# Editing a minibinder against an ESX-1 secretion-associated protein

The target was an ESX-1 secretion-associated protein from Mycobacteriaceae.

Target sequence: MSADAFLNAMDDLFGAARQHGVSHSDTVRGMTPPPAPANWQSRAAEHLQERTQSLSRTNAAFAAEDDRVRSRVDAVSAAVNQGKTQMTSIKTDYRINRARLASVPNDPEVAARIAQLDRVRMQDGANTVQHTQSNLSAAMR

Starting binder: DDFEEELEKLSPEEKIETLDKAEKNAKDETARLAYKLMKGNVRFQKALDDEDFEEIVKAAEEFKKALQ

The two are predicted to dock like this:
């Protein structure tokens, strides 16, 4: 399996969360029409807050639970956004460095360096997924 | 905490078995999903430790299914 295919498979786990959570300025820099209304991470937090407020207006105990739910939603959003951003950095760095090595004629030492780069960046991608999955599991407990 | 500490002492296969039982005995959907994610993490970590990148992809697909 190529390192590109592997890194794309790891990146696919994160879906579109980065587009919704982070990229207002990136979206506005003249690429495409404005994105769909508000990123879904912010909408999820808003929905949870509204629902909890509606249920707990008459009970102080629910106010404390509302704060916990909001904190957990924020933690999930932050973990997903951090992981997606890190995957983008890993893929960009991999592609730049691989292109530099590939510009040299067939040379066994260069081929060995490409193989090492492939392995290290695939490990970086898998580690990013592992870290994100651990954070999601903790936030959901 | 004691559950996680005892789990950490187990082999990956024993961890999976223990988490299977915890998942089946879970009282709510959130706990069930948490145990599913923990199982995925065990498989992913073992594949990563083995540097078995094809197995890592298989474990990632299992994780995606758990999130659906």
């Amino acid at each position: 399996m190529s390192a590109d295919a592997f890194l794309n498979a790891m990146d696919d786990l994160f879906g579109a969360a980065r587009q919704h959570g982070v990229s207002h300025s990136d979206t506005v820099r003249g690429m495409t029409p404005p994105p769909a209304p508000a990123n879904w991470q912010s909408r999820a937090a808003e929905h949870l807050q509204e629902r909890t407020q509606s249920l707990s207006r008459t009970n102080a105990a629910f106010a404390a639970e509302d704060d916990r739910v909001r904190s957990r939603v924020d933690a999930v959003s932050a973990a997903v956004n951090q992981g997606k951003t890190q995957m983008t950095s890993i893929k960009t760095d991999y592609r730049i460095n691989r292109a530099r090595l590939a510009s040299v004629p067939n040379d066994p030492e260069v081929a060995a360096r490409i193989a090492q780069l492939d392995r290290v960046r695939m490990q970086d991608g898998a580690n990013t997924v592992q870290h994100t999955q651990s954070n999601l599991s903790a936030a959901m407990r | 905490d004691d559950f996680e500490e005892e789990l950490e002492k187990l082999s990956p296969e024993e961890k999976i078995e223990t988490l299977d039982k915890a998942e089946k005995n879970a009282k709510d959907e959130t706990a069930r999903l948490a145990y599913k994610l923990m199982k995925g993490n065990v498989r992913f970590q073992k594949a990563l430790d083995d540097e078995d990148f094809e197995e890592i992809v298989k474990a990632a697909e299992e994780f995606k299914k758990a999130l659906q």

All structures and changes in binding were predicted by computer rather than measured at the bench.

## Round 1

Compared with the starting binder, the first template, the design carrying A34→Q + I56→M showed a gain in predicted affinity. In binder helix 3, A34 had rested against target R141, whereas Q34 only grazed target P34. In helix 4, M56 kept isoleucine's contacts with target F6 and A126 but gave up M10. Binder V57 and L67 also reached target A9 and A17, while binder A60 left target L13. Flexible, unbranched methionine may have let the helix settle differently, although neither edit was tested alone. Both entered the template.

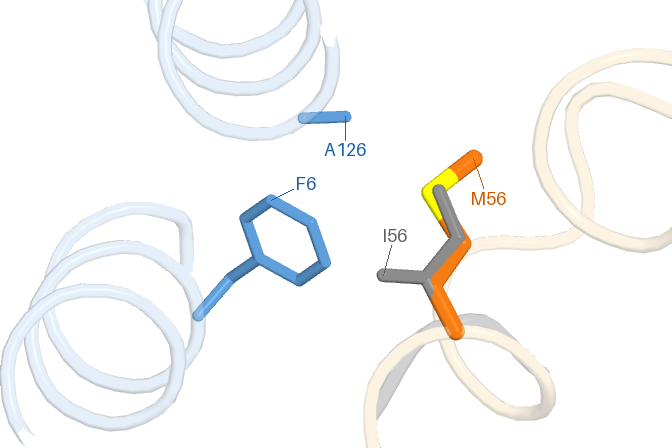
I56→M beside target F6 and A126, with the old binder laid onto the new pose, the old side chain gray, the new one orange and target residues blue. Throughout, dashed lines are the polar contacts of just the one model drawn; the description keeps to bonds found in a majority of the models.

## Round 2

The computed verdict on D1→S + L48→F was improved binding. Binder position 1, in a loop, had no lasting target contact in either form. In helix 3, L48 had touched only target Q130, but F48 spread across A126, N127 and Q130. A flat ring can cover more helix surface than leucine, which may have helped, though binder N41 and F44 let go of target Q133 and A126, respectively. Both edits were carried forward.

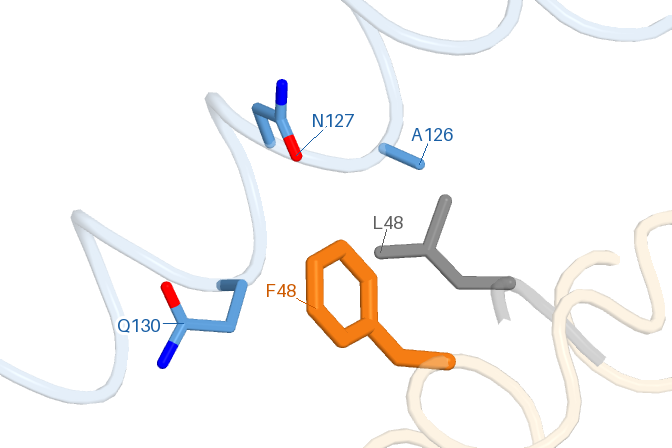
L48→F with target A126, N127 and Q130.

## Round 3

With E4→L + F48→W, the binder was expected to bind much worse. E4, in binder helix 1, had only brushed target P34, while F48 had covered target A126, N127 and Q130. The variant had no reliable bound structure. Tryptophan's double ring may have been too large for that patch, but replacing a charged side chain with an oily one at position 4 could also have mattered. The template was kept.

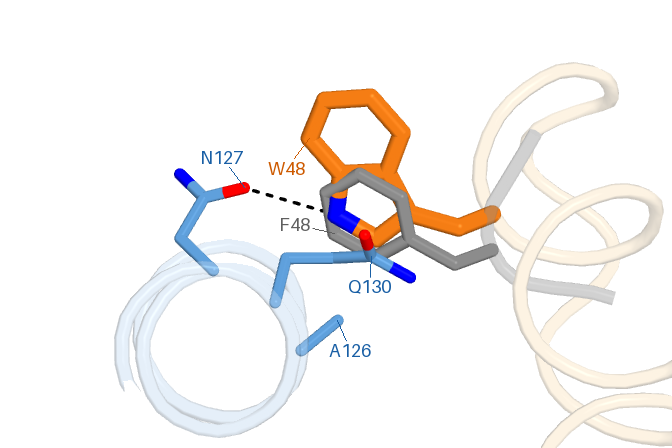
F48→W with target A126, N127 and Q130.

## Round 4

F44→Y + L67→F gave a far worse binder in the prediction, with no dependable placement on the target. Binder F44, in helix 3, had nestled against target M10 and V129, a nonpolar setting where tyrosine's hydroxyl might lack a partner. Binder L67, near the end of helix 4, had met target A16, A17 and H20, with a backbone hydrogen bond to H20, and a rigid ring might have fitted poorly there. Neither edit was retained.

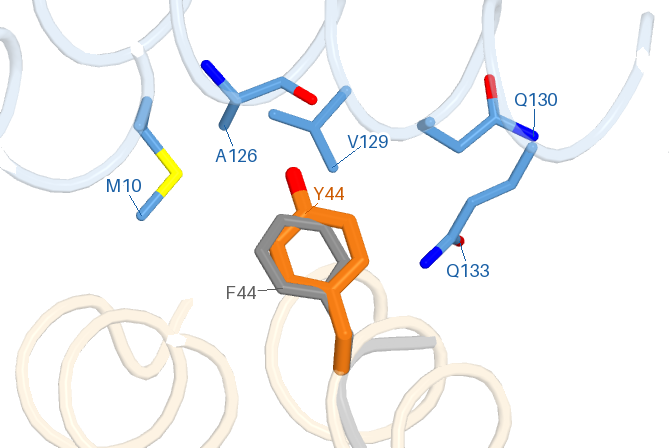
F44→Y laid onto the template's pose, near target M10, V129 and Q133.

## Round 5

Adding R43→K + F63→M was predicted to make binding much tighter. Binder position 43, in helix 3, made no steady target contact with either side chain. In helix 4, M63 lay against target L13, as F63 had. Binder N41 regained target Q133, while binder F3 came away from target P37 and W40, and binder E6 from W40. Pliable methionine may have fitted around L13 better than a ring, though the contacts alone did not explain so large a gain. This design became the template.

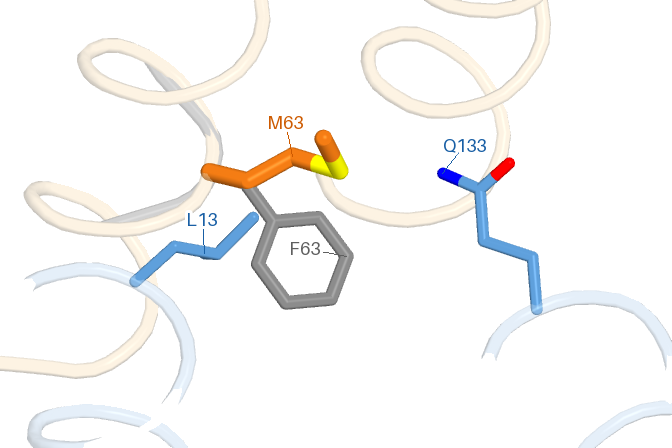
F63→M with target L13 and Q133.

## Round 6

Relative to the template, the binder carrying K15→R + F48→L showed essentially no change in predicted affinity. Position 15, in binder helix 2, stayed clear of the target. L48 kept target Q130 but lost A126 and N127, and helix 4 shed contacts with target L13, A16 and A126. Perhaps in compensation, binder F3 returned to target P37 and W40, and binder Y35 hydrogen-bonded to the backbone of target P35. The ring at position 48 thus appeared dispensable here. The template did not change.

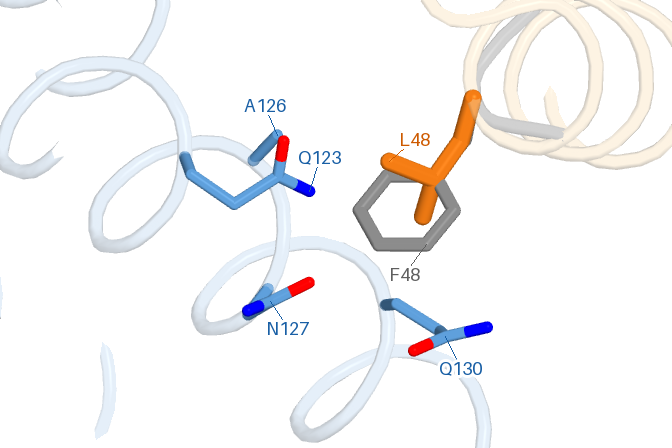
F48→L near target A126, N127 and Q130, with the old binder laid onto the new pose.

## Round 7

The modelled verdict on F48→L + M56→W was sharply reduced binding, and no trustworthy complex emerged. Since F48→L had been tolerated in round 6, suspicion fell mainly on tryptophan. Binder M56 had fitted between target F6 and A126, a space that had accepted isoleucine and methionine but probably could not hold a broad double ring. The pair was discarded.

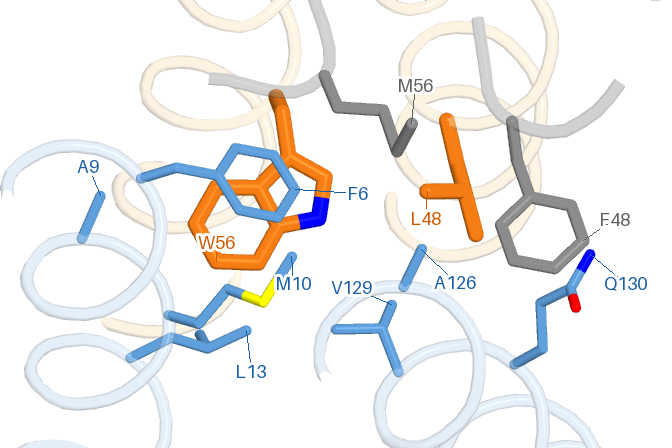
F48→L + M56→W with target F6, M10, A126 and Q130.

## Round 8

With M38→L + K64→E, the binder was predicted to hold the target far less well. Binder position 38, in helix 3, had no steady target contact before or after. K64, in helix 4, had lain against target D12 and A16, and glutamate now placed a negative charge beside the negative D12. Repulsion plausibly contributed as the binder shifted, parting its F48 from target N127 and its A60 from target L13. The template stood.

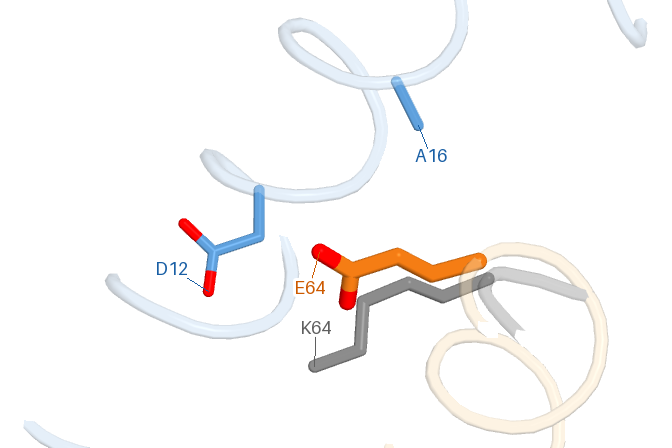
K64→E beside target D12 and A16, with the old binder laid onto the new pose.

## Round 9

L33→W + A60→H produced a much poorer binder by computation, one that could not be placed with confidence. Binder L33, in helix 3, had touched target H20, and A60, in helix 4, had sat against target L13. Alanine allows helices to approach closely, so a larger, polar histidine may have pushed them apart. The added bulk at position 33 was another possible cause. Both edits were dropped.

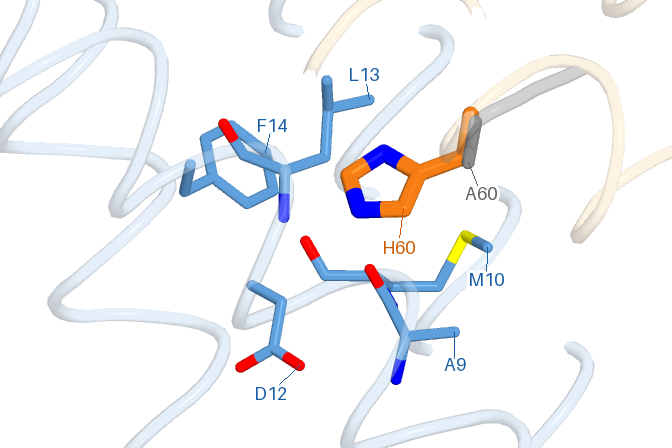
A60→H laid onto the template's pose, near target A9, M10 and L13.

## Round 10

Introducing E54→V + V57→R was expected to make binding far weaker. Both positions lay in binder helix 4, where E54 had just skimmed target M1 and V57 had been tucked against target M1, F6 and A9. No convincing binding mode remained. Forcing a long, charged arginine into valine's nonpolar surroundings seemed the likelier problem, although the edits were not separated. Neither was adopted.

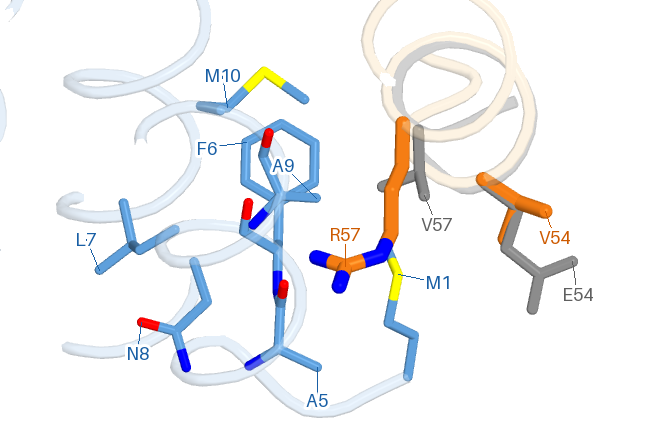
E54→V + V57→R laid onto the template's pose, near target M1, F6 and A9.

## Round 11

Against the template, the binder carrying K64→I + L67→F showed a large loss of predicted affinity. The pose moved, with binder I64 touching target L13 and A16 and no longer D12. Binder F67 kept target H20 but exchanged A16 and A17 for L136 and M140. New hydrophobic contacts were therefore not enough. Lysine's positive charge near D12 may have been missed, or the ring, also present in round 4, may have displaced the helix end. The template was unchanged.

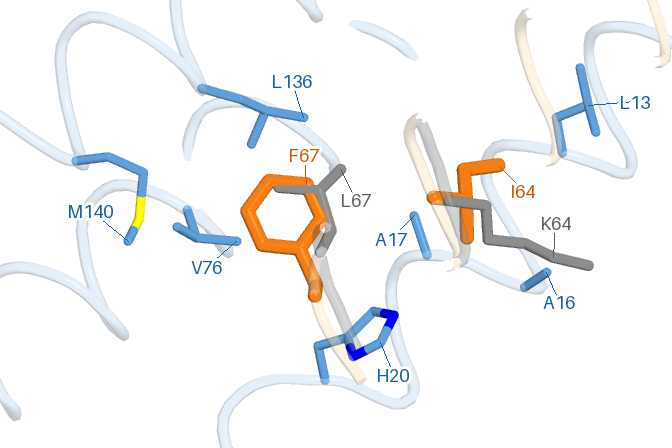
K64→I + L67→F among target L13, A16, H20, L136 and M140, with the old binder laid onto the new pose.

## Round 12

The predicted verdict on F48→P + M56→F was greatly reduced binding, without a credible bound structure. Proline removed the binder ring that had covered target A126, N127 and Q130, and its lack of a backbone amide hydrogen could have disturbed helix 3. Phenylalanine at binder position 56 may have crowded target F6 and A126, as tryptophan seemed to in round 7. Neither edit went forward.

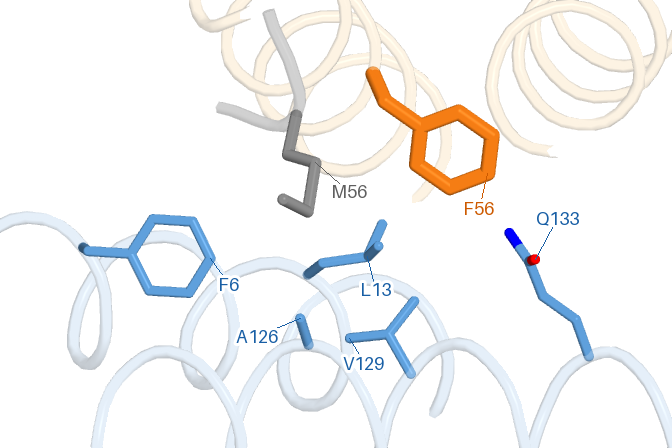
M56→F laid onto the template's pose, near target F6, L13 and A126.

## Round 13

With D2→S + M63→F, the binder was expected to bind worse. Position 2, in binder helix 1, made no lasting target contact either way. The restored F63 still met target L13, but binder A60 lost its hold on that residue, suggesting that the ring interfered with close packing. Together with round 5, this pointed to a preference for methionine at position 63, though each comparison included a second edit. The template kept D2 and M63.

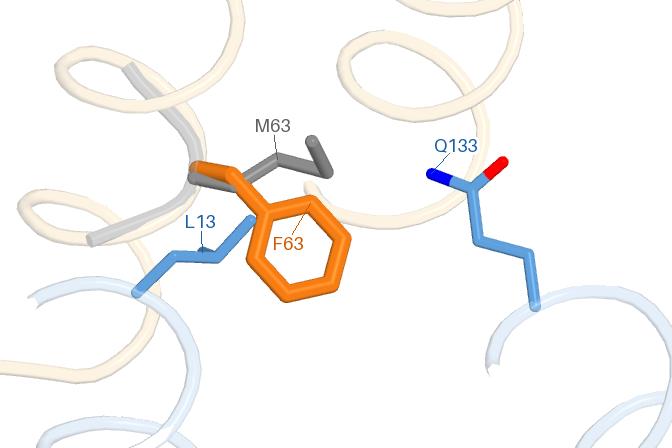
M63→F with target L13 and Q133.

## Round 14

F44→M + F53→P yielded a far weaker binder in the calculation, and its position on the target was unresolved. Two binder rings were removed together: F44 from target M10 and V129, and F53, in helix 4, from target F6 and M122. Methionine may not have reproduced the first ring's shape, while proline offered little nonpolar surface and could have distorted the helix. The pair was set aside.

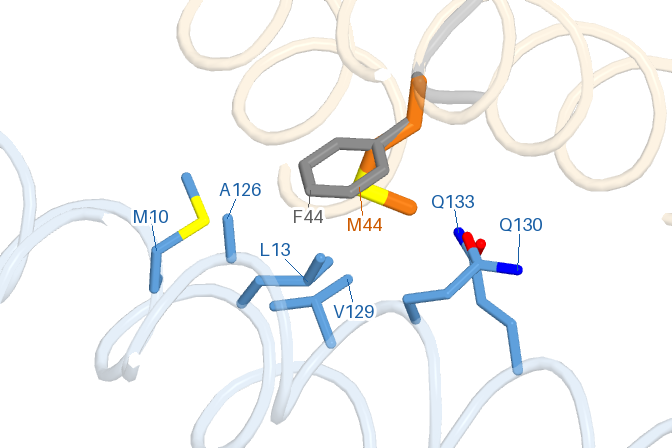
F44→M laid onto the template's pose, near target M10, L13 and V129.

## Round 15

Adding L33→I + F53→L was predicted to weaken binding greatly, and no reliable complex was found. Both swaps preserved hydrophobic character but changed shape. Isoleucine branches nearer the backbone than leucine and might have met target H20 differently. Leucine at binder position 53 might have been too small to span target F6 and M122, and it lacked a ring to pair with F6. The template remained as it was.

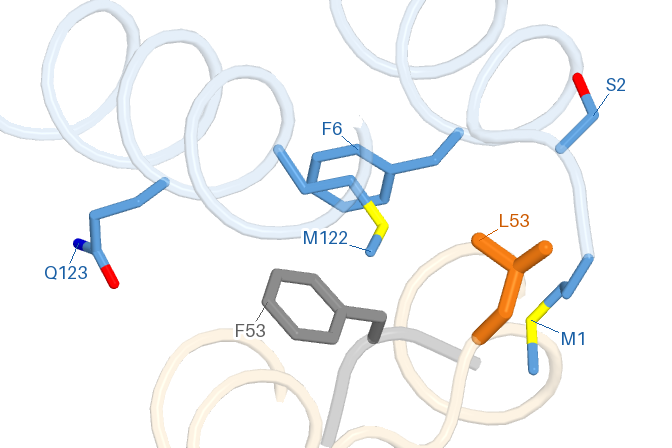
F53→L with target F6, M122 and Q123.

## Round 16

Compared with the template, the binder carrying N41→L + K64→H showed a steep loss of computed affinity and had no well-defined pose. Binder N41, in helix 3, had hydrogen-bonded to target Q133, which leucine's side chain could not do. Histidine, shorter than lysine and mostly neutral, was probably a poorer partner for target D12. Either loss could have been responsible, and neither edit was kept.

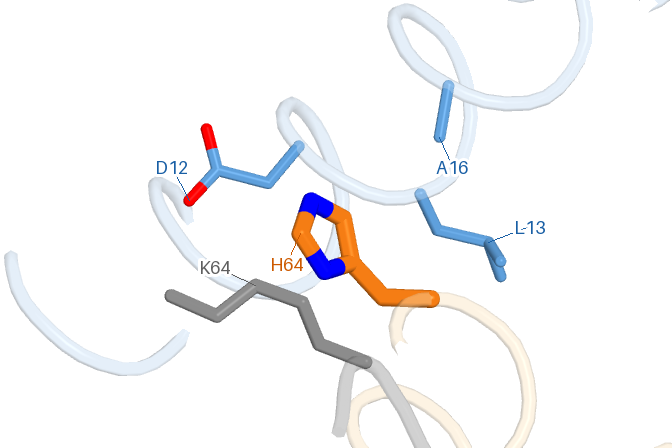
K64→H with target D12, L13 and A16.

## Round 17

The computed verdict on N41→F + F53→L was much reduced binding, again with no dependable placement. Phenylalanine at binder position 41 replaced the hydrogen-bonding partner of target Q133 with nonpolar bulk, while leucine took away the ring beside target F6 and M122. The result echoed rounds 15 and 16 without revealing which position mattered more. The template was retained.

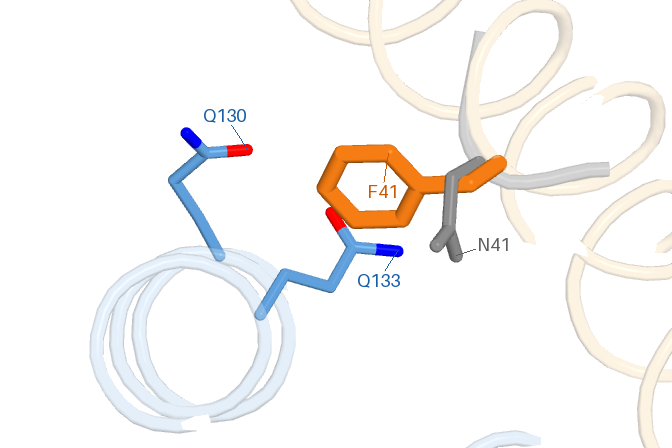
N41→F laid onto the template's pose, near target Q130 and Q133.

## Round 18

With F48→P + F53→W, the binder was predicted to bind far worse. Binder P48 touched only target A126, while W53 kept target F6 and M122 and added Q123. The pose shifted, bringing binder F44, Q45 and E54 into contact with target L13, Q130 and the M1 backbone, respectively. However, binder N41, M63 and K64 lost target Q133, L13 and D12. A distorted helix or an oversized ring may have pulled the interface out of register. The edits were not carried forward.

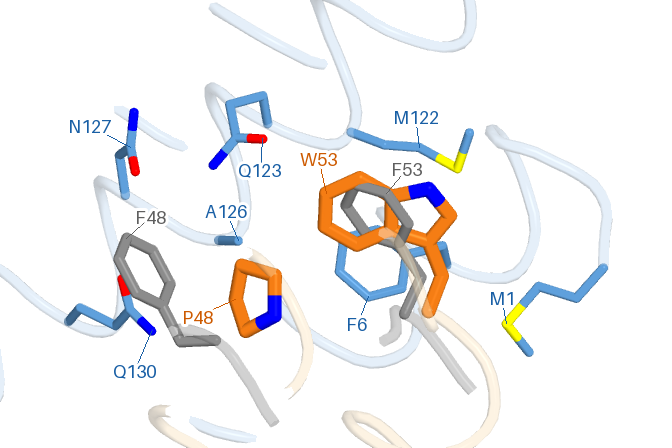
F48→P + F53→W with target F6, M122, Q123 and A126.

## What the target wanted from a binder

The best design was the template from round 5, carrying D1→S + A34→Q + R43→K + L48→F + I56→M + F63→M. It had a confidently modelled interface and was predicted to bind far better than the starting binder.

Final binder: SDFEEELEKLSPEEKIETLDKAEKNAKDETARLQYKLMKGNVKFQKAFDDEDFEEMVKAAEEMKKALQ

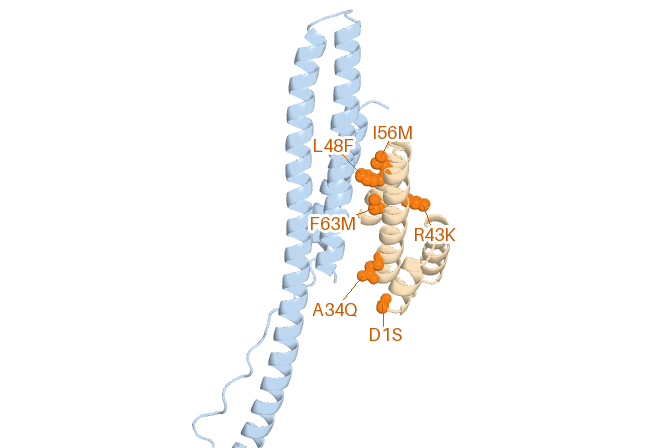
The final complex, with the target pale blue, the binder pale orange and side chains that differ from the start shown as orange spheres.

Binder helices 3 and 4 carried the interface, lying against two helical stretches of the target, F6 to H20 and M122 to Q133. Because edits came in pairs, the preferences at individual positions remained inferences.

At the hydrophobic center, the predictions favored phenylalanine at binder position 44, against target M10 and V129, and at 53, against target F6 and M122. They favored flexible methionine at binder position 56, between target F6 and A126, and at 63, against target L13. Small nonpolar side chains, V57 and A60 in the binder, suited the close approach to target M1, F6, A9 and L13.

Around this center, the predictions favored leucines at binder positions 33 and 67, near target H20, and phenylalanine at 48, over target A126, N127 and Q130, although leucine also served there. Polar target residues were matched by polar partners: binder N41 and Q45 hydrogen-bonded to target Q133 and Q130, and binder K64 lay beside target D12.

The predictions disfavored designs with rings at binder positions 56, 60, 63 or 67, tryptophan at 33, 48 or 53, or proline at 48 or 53. They also argued against arginine at 57, nonpolar replacements at 41 and giving up the lysine at 64, particularly for a like charge beside target D12. Overall, they favored side chains that matched the available space and polarity over those that simply added hydrophobic bulk.